# Designing a nanobody against ComFB

The target is competence protein ComFB from Gammaproteobacteria.

Target sequence: MILDNIHNHFENLVCEEIQRYQAKQGKTFSDHALEDVACLALNHLPARYVRHSVDIAFYLTPKEHADMDQQVSDAVAVAFDLVVLHPHQD

Starting nanobody (both chains are numbered sequentially, without antibody numbering): QVQLVESGGRLVQTGGSLRLSCAASGDTLSDYHVGWFRQAPGKEREFVAAIEAKGGETYYADSVAGRFTISRDNAKNTVALQMNSLKPEDTAIYYCAAHDPRRYRGGIHYWGQGTQVTVSS

Predicted structure:
């Protein structure tokens, strides 16, 4: 189907930033915590649908890339803060 | 890490042809999205052409579409830009660029040092 070959580029950026954050903190979180972080971050980011990362990598300016990276970093950091302060009681 | 070195830039006449090459060392270039950018004196660096990792789809700026062709040679670990029907406005330093599709942050991850193309009238 038409949507099978497109994706929201912010999903890729969030996933990558979550890995960067965990490496920087020197710890790993449960899958459920990471899913909560991803949901929180993505729900505060705009959508950017593309077919391939080349559509972004070569067509955006360095400033546009830096702005997107900063948006993602901020959203993920806030999402982790919320999940840490309000962990699920399982 | 990949290191990129461009070659093939020189002086050519209007209407002529030129082939640029981008050689990679330190990693396998077929795993990268690779492109060419150019910068004329006093202008900002601009996109020229790109080819997806693994020899996939190609993309061209409107100003070069139909005249330039980007291609890979995976055995030689190179990417080439064939430039036909050259015009004086194609005069610029041409840069090879690579993006690792496994890394989304940052856009272009590696740049070459550039090769000068001069098209005389």
């Amino acid at each position: 189907m038409i949507l099978d070959n497109i994706h929201n580029h912010f999903e890729n950026l969030v996933c990558e930033e979550i890995q960067r954050y965990q490496a920087k903190q020197g710890k790993t979180f449960s899958d459920h915590a990471l899913e909560d972080v991803a949901c929180l971050a993505l729900n505060h980011l705009p959508a950017r649908y593309v077919r391939h990362s080349v559509d972004i990598a070569f067509y955006l300016t360095p400033k546009e890339h830096a702005d997107m990276d900063q948006q993602v970093s901020d959203a993920v950091a806030v999402a982790f803060d919320l999940v840490v302060l309000h962990p699920h009681q399982d | 890490q990949v290191q990129l070195v461009e070659s093939g830039g020189r002086l050519v006449q209007t209407g002529g042809s030129l082939r640029l090459s981008c050689a990679a060392s330190g990693d396998t270039l077929s795993d990268y999205h690779v492109g060419w950018f150019r910068q004329a004196p006093g202008k900002e660096r601009e996109f020229v052409a790109a080819i997806e990792a693994k020899g996939g789809e190609t993309y061209y700026a409107d100003s070069v579409a139909g005249r330039f062709t980007i291609s890979r040679d995976n055995a030689k670990n190179t990417v080439a830009l064939q430039m036909n029907s050259l015009k004086p406005e194609d005069t610029a330093i041409y840069y090879c660029a690579a993006h690792d599709p496994r890394r989304y942050r940052g856009g272009i991850h590696y740049w070459g040092q550039g090769t000068q193309v001069t098209v005389s009238s």

Every structure and binding outcome here is computed, and nothing has been measured.

## The CDR3 loop and its neighbours

Bottom line on R102K, Y104I and G107A: much poorer predicted binding than the starting design. Nanobody Tyr104 originally lies against target His9, Asn12, Leu13 and Glu16, with a backbone hydrogen bond to Glu16, while its CDR3 neighbours Arg102 and Gly107 only graze the target. The mutant has no reliable pose. Losing the broad ring is a plausible cause, but the substitutions can't be separated.

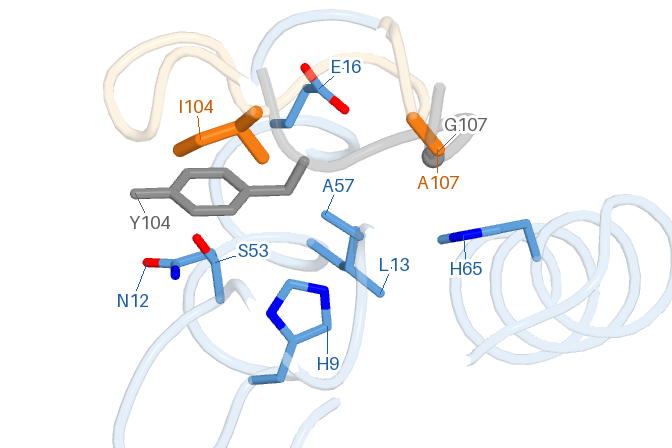
Y104I and G107A near target His9, Asn12, Leu13, Glu16, Ala57 and His65, with old side chains gray, new ones orange and target residues blue. The close-ups each come from a single predicted structure, whose polar contacts are dashed; only those that persist from model to model count as bonds in the text.

I108L on the target: probable impairment. Ile108, in CDR3, rests on target Phe58, and with leucine the complex no longer models convincingly. Both are equally large and hydrophobic, so the position of the branch may matter.

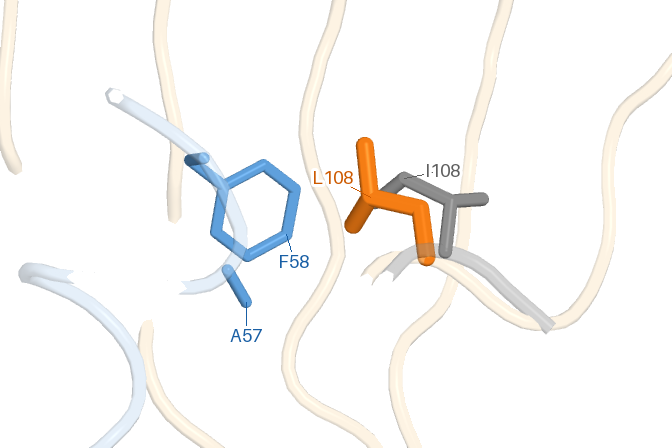
I108L beside target Ala57 and Phe58.

After E52L, P101R and Y104R, the binder is expected to show a large loss in affinity. In the working design, CDR2's Glu52 contacts target His52 and Val54, and CDR3's Pro101 brushes target Ser53. No dependable pose emerges for the mutant, which gives up both the Tyr104 ring and a proline that may stiffen the loop.

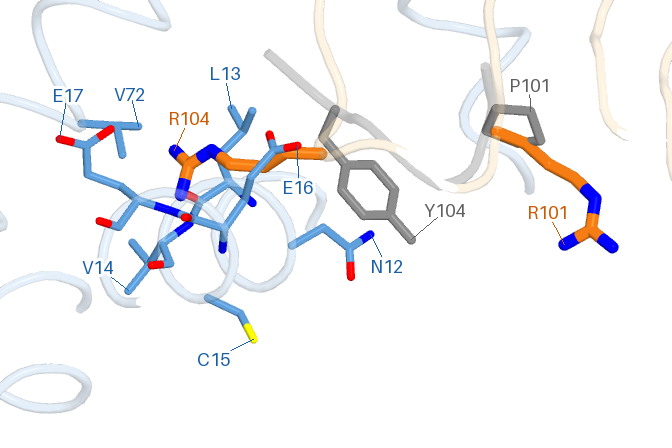
Y104R and P101R laid onto the earlier pose, near target Asn12, Leu13, Glu16 and Glu17.

Introduce Y104K alone and what you get is a steep decline in predicted binding, with no settled pose. Lysine might seem a good partner for target Glu16, but a thin, charged chain probably can't cover His9, Asn12 and Leu13 as a flat ring does. Losing Tyr104 could also account for the earlier mutants that replace it.

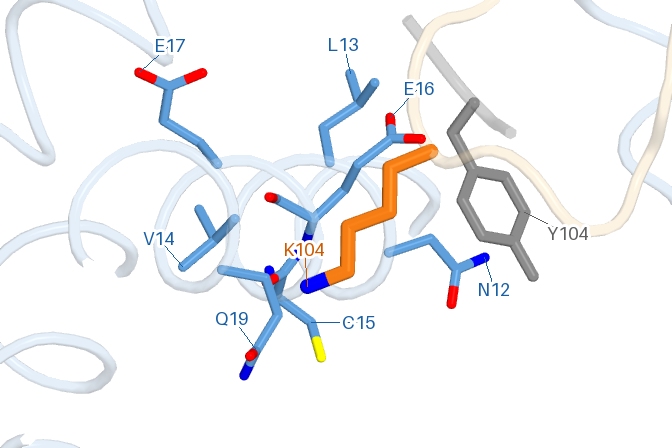
Y104K laid onto the earlier pose, near target Asn12, Leu13, Glu16 and Glu17.

## Around target Phe58

What H99N does to predicted binding is leave it about as is. Asparagine at this CDR3 position sits against target Ala57 and Phe58 just as histidine does, so the ring seems dispensable. The working design keeps His99 for now.

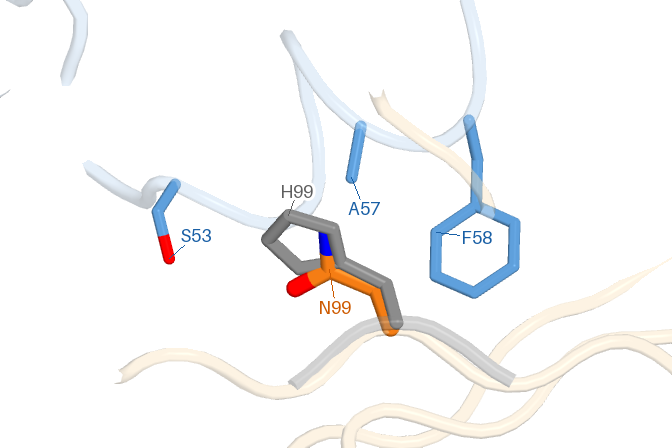
H99N beside target Ser53, Ala57 and Phe58.

What V34D, A50K and R103V do, basically, is boost predicted binding, and this mutant becomes the working design. In CDR2, Ala50 contacts only target Phe58. Lys50 keeps that contact and adds a salt bridge to target Asp55, as suits a long hydrocarbon stem with a charged tip. Positions 34 (CDR1) and 103 (CDR3) remain marginal, near target Phe58 and Glu16 respectively.

Elsewhere, nanobody Arg105 gains packing on target Glu16. Nanobody His33 loses its hydrogen bond to target Ser53, and nanobody Glu52 and Tyr59 lose contact with target His52 and Val54 respectively. The new salt bridge is an appealing explanation for the net gain, but it isn't tested alone.

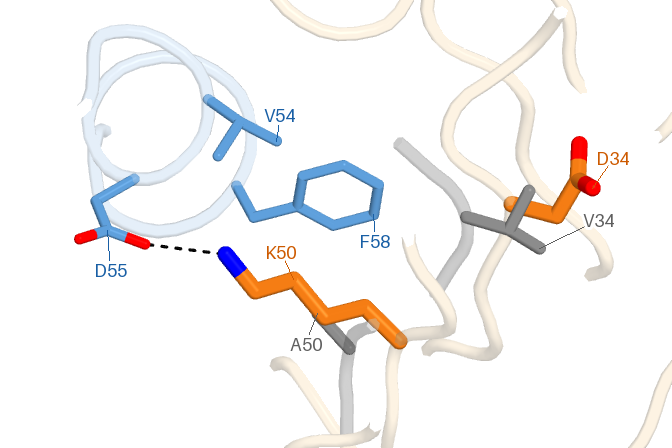
A50K and V34D near target Val54, Asp55 and Phe58.

Bottom line on E57S, H99N and R102K: improved predicted binding, and all three carry forward. CDR2 position 57 has no persistent contact before or after, Asn99 again meets target Ala57 and Phe58, and Lys102 skims target Glu16 as arginine does. The contacts don't explain this gain.

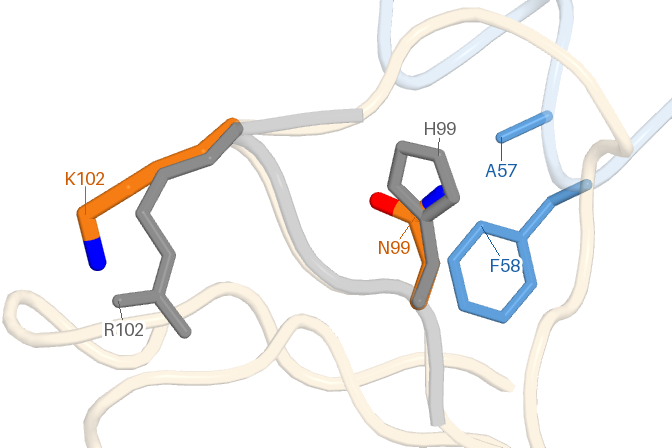
H99N and R102K, with target Ala57 and Phe58.

## The CDR3 stretch facing target Glu16 and Asp69

K102R, G106Q and G107S on the target: probable severe impairment, with no trustworthy pose. In the working design, the backbone of Gly106 hydrogen-bonds to target Asp69, and Gly107 passes lightly by target Ala57 and His65. Arg102 is tolerated in earlier designs, so suspicion falls on the glycines, where side chains could crowd the target or distort the loop.

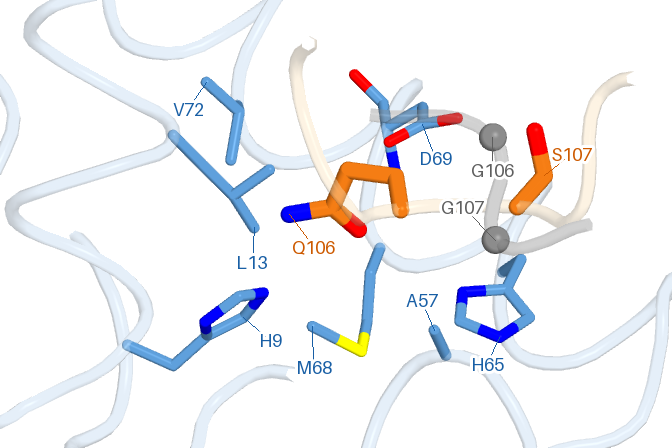
G106Q and G107S laid onto the earlier pose, near target His9, Leu13, Ala57, His65 and Asp69.

After D34T, R105I and G107R, the binder is predicted to show a large loss in affinity. This mutant does have a pose, in which Arg107 forms salt bridges with target Glu16 and Asp69, and Thr34 stays marginal. But Ile105 retains only packing on Glu16, losing Arg105's backbone hydrogen bond there and its contact with target Arg20.

Nanobody Tyr104 also shifts, leaving target His9 and Glu16 for contact with His7 and a backbone hydrogen bond to Asn12. The new salt bridges apparently can't pay for the rearranged loop.

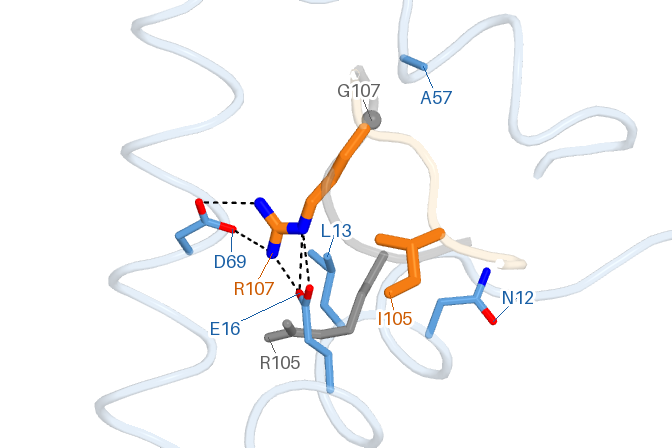
R105I and G107R, with the old binder laid onto the new pose, near target Asn12, Leu13, Glu16 and Asp69.

Introduce Y59F, R105W and G107L and what you get is a sharp decline in predicted binding. Nanobody Tyr59, in CDR2, only brushes the target's own Tyr59 beforehand. Tryptophan removes the like-charge pairing of Arg105 with target Arg20, yet no credible pose results. The added bulk at 105 and 107 may be more than this stretch can hold.

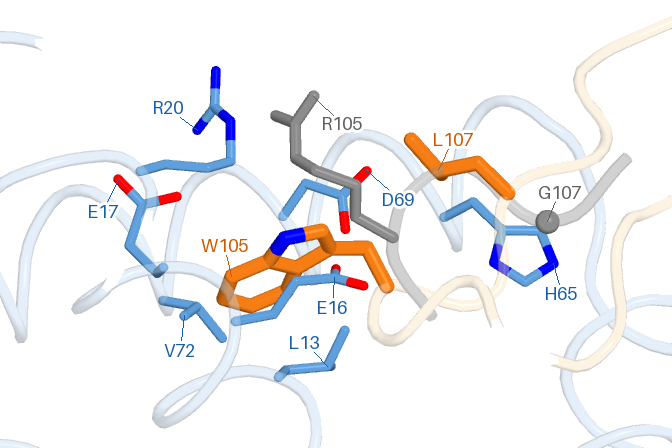
R105W and G107L laid onto the earlier pose, near target Glu16, Arg20, His65 and Asp69.

What D34T, K50L and R105G do to predicted binding is weaken it greatly, leaving the pose uncertain. Position 34 offers little contact to lose. Leucine, however, can't reproduce Lys50's salt bridge to target Asp55, and glycine lacks the side chain that Arg105 lays against target Glu16 and Arg20. Either loss could be responsible.

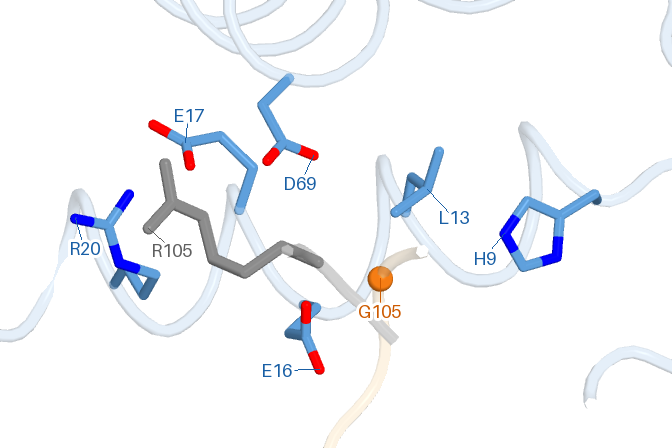
R105G laid onto the earlier pose, near target Glu16, Glu17, Arg20 and Asp69.

What G106S does, basically, is reduce predicted binding drastically, and no firm pose remains. Serine has the backbone atoms needed for Gly106's hydrogen bond to target Asp69, so the likely problem is space, or a backbone shape that favors glycine. That would also fit the earlier mutant containing G106Q.

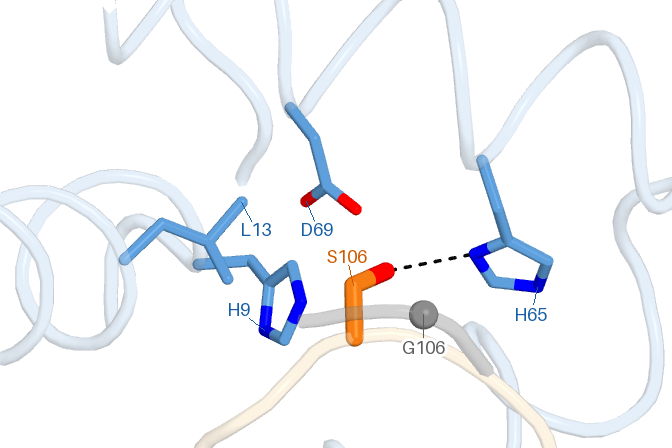
G106S near target His9, Leu13, His65 and Asp69.

## Where the three loops meet the target

Bottom line on H33M, Y104F and R105Y: far poorer predicted binding, without a convincing pose. In the working design, CDR1's His33 lies on target Val54 and Phe58, and Tyr104 now reaches target Ser53 as well. Phenylalanine preserves the ring, but with His33 and Arg105 also replaced, you can't tell whether the hydroxyl matters.

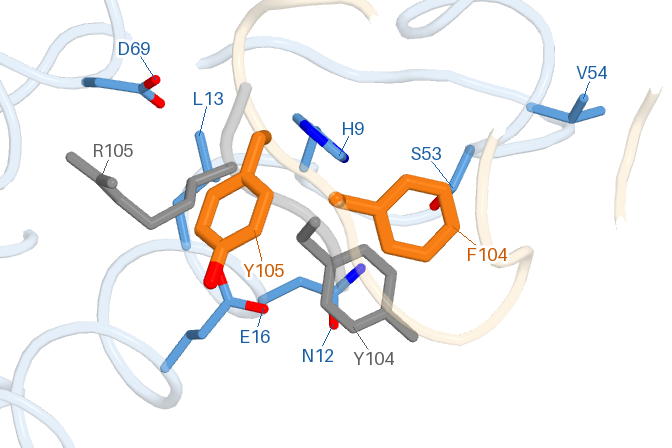
Y104F and R105Y laid onto the earlier pose, near target His9, Asn12, Leu13, Glu16 and Ser53.

H33D, D34V and N99Q on the target: probable heavy impairment, and no pose holds up. Val34 merely restores the starting residue. Asp33 would put a charge against hydrophobic target Val54 and Phe58, and Gln99 may be too long for asparagine's place by target Ala57 and Phe58. Neither is tested separately.

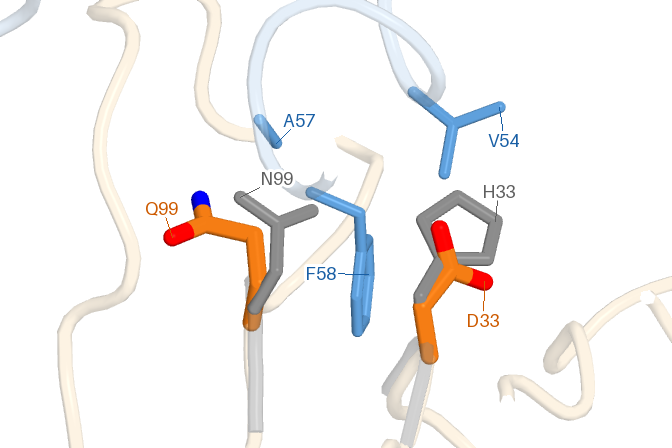
N99Q and H33D laid onto the earlier pose, near target Val54, Ala57 and Phe58.

After Y59N, the binder is expected to show a gain in affinity, and this becomes the working design. Asn59 makes only glancing contact with target Tyr59, like the tyrosine it replaces. The difference appears at nanobody Lys50, which now also lies against target Val54 and Tyr59. Removing the bulky ring may let the lysine settle closer.

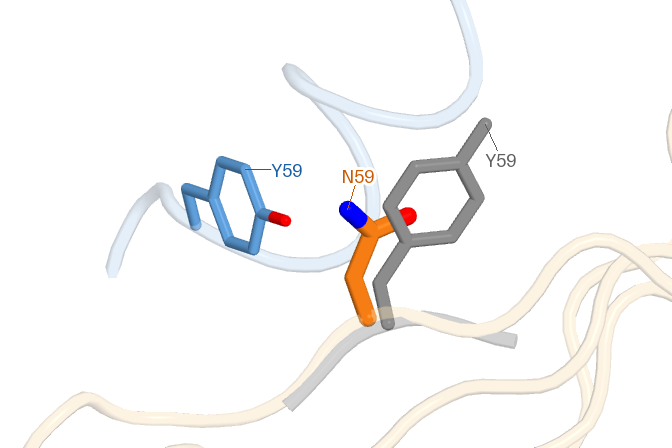
Nanobody Y59N beside target Tyr59.

Introduce N59Y, N99F and I108V and what you get is a major decline in predicted binding, with no reliable pose. Restoring nanobody Tyr59 undoes the previous gain, and the other substitutions both alter contacts with target Phe58. Phenylalanine may crowd position 99, while valine may fall short of where Ile108 reaches.

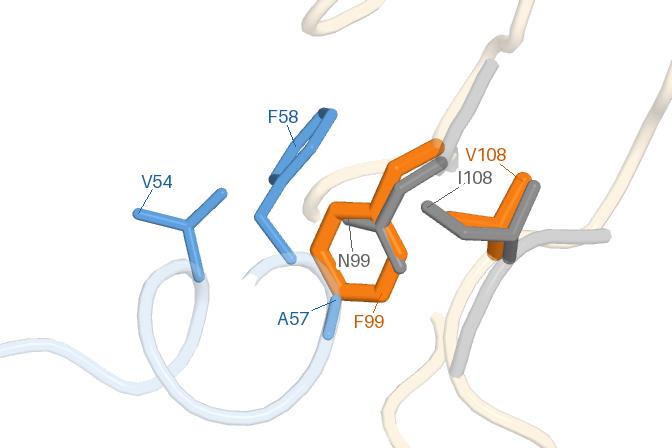
N99F and I108V laid onto the earlier pose, near target Val54, Ala57 and Phe58.

## What ComFB wants from a binder

The best design overall is the Y59N mutant, carrying V34D, A50K, E57S, Y59N, H99N, R102K and R103V. It is predicted to bind far better than the start, with moderate confidence in the modelled interface.

Final sequence: QVQLVESGGRLVQTGGSLRLSCAASGDTLSDYHDGWFRQAPGKEREFVAKIEAKGGSTNYADSVAGRFTISRDNAKNTVALQMNSLKPEDTAIYYCAANDPKVYRGGIHYWGQGTQVTVSS

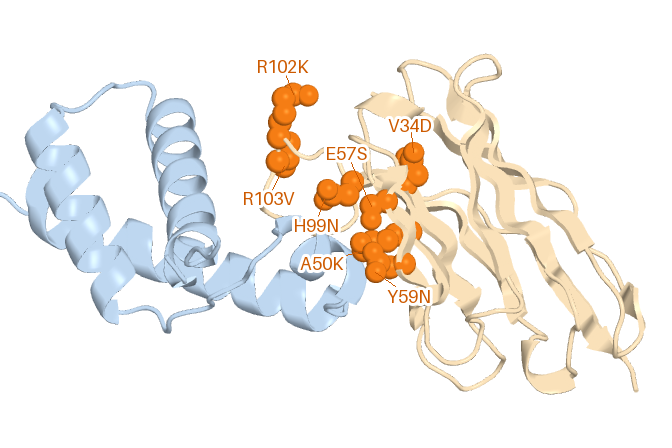
The final complex, with the target pale blue, the nanobody pale orange and side chains that differ from the start as orange spheres.

The predictions favor a close fit around target Phe58, supplied by nanobody His33, Lys50, Asn99, Ile108 and the untested framework residues Phe37 and Phe47. Keep isoleucine at 108, where even leucine fares worse, and a compact polar residue, asparagine or histidine, at 99. Lysine suits position 50, where it can cover hydrophobic surface and reach target Asp55, and its neighbour at 59 does better as asparagine than tyrosine.

Along the target's His9 to Arg20 helix and at Asp69, the predictions favor keeping nanobody Tyr104, Arg105, Gly106 and Gly107. The evidence is firmest for tyrosine at 104 and glycine at 106, since the other two change only in combination. Avoid trading that ring for a charged chain, adding side chains to the glycines, or chasing salt bridges that displace the loop's backbone hydrogen bonds.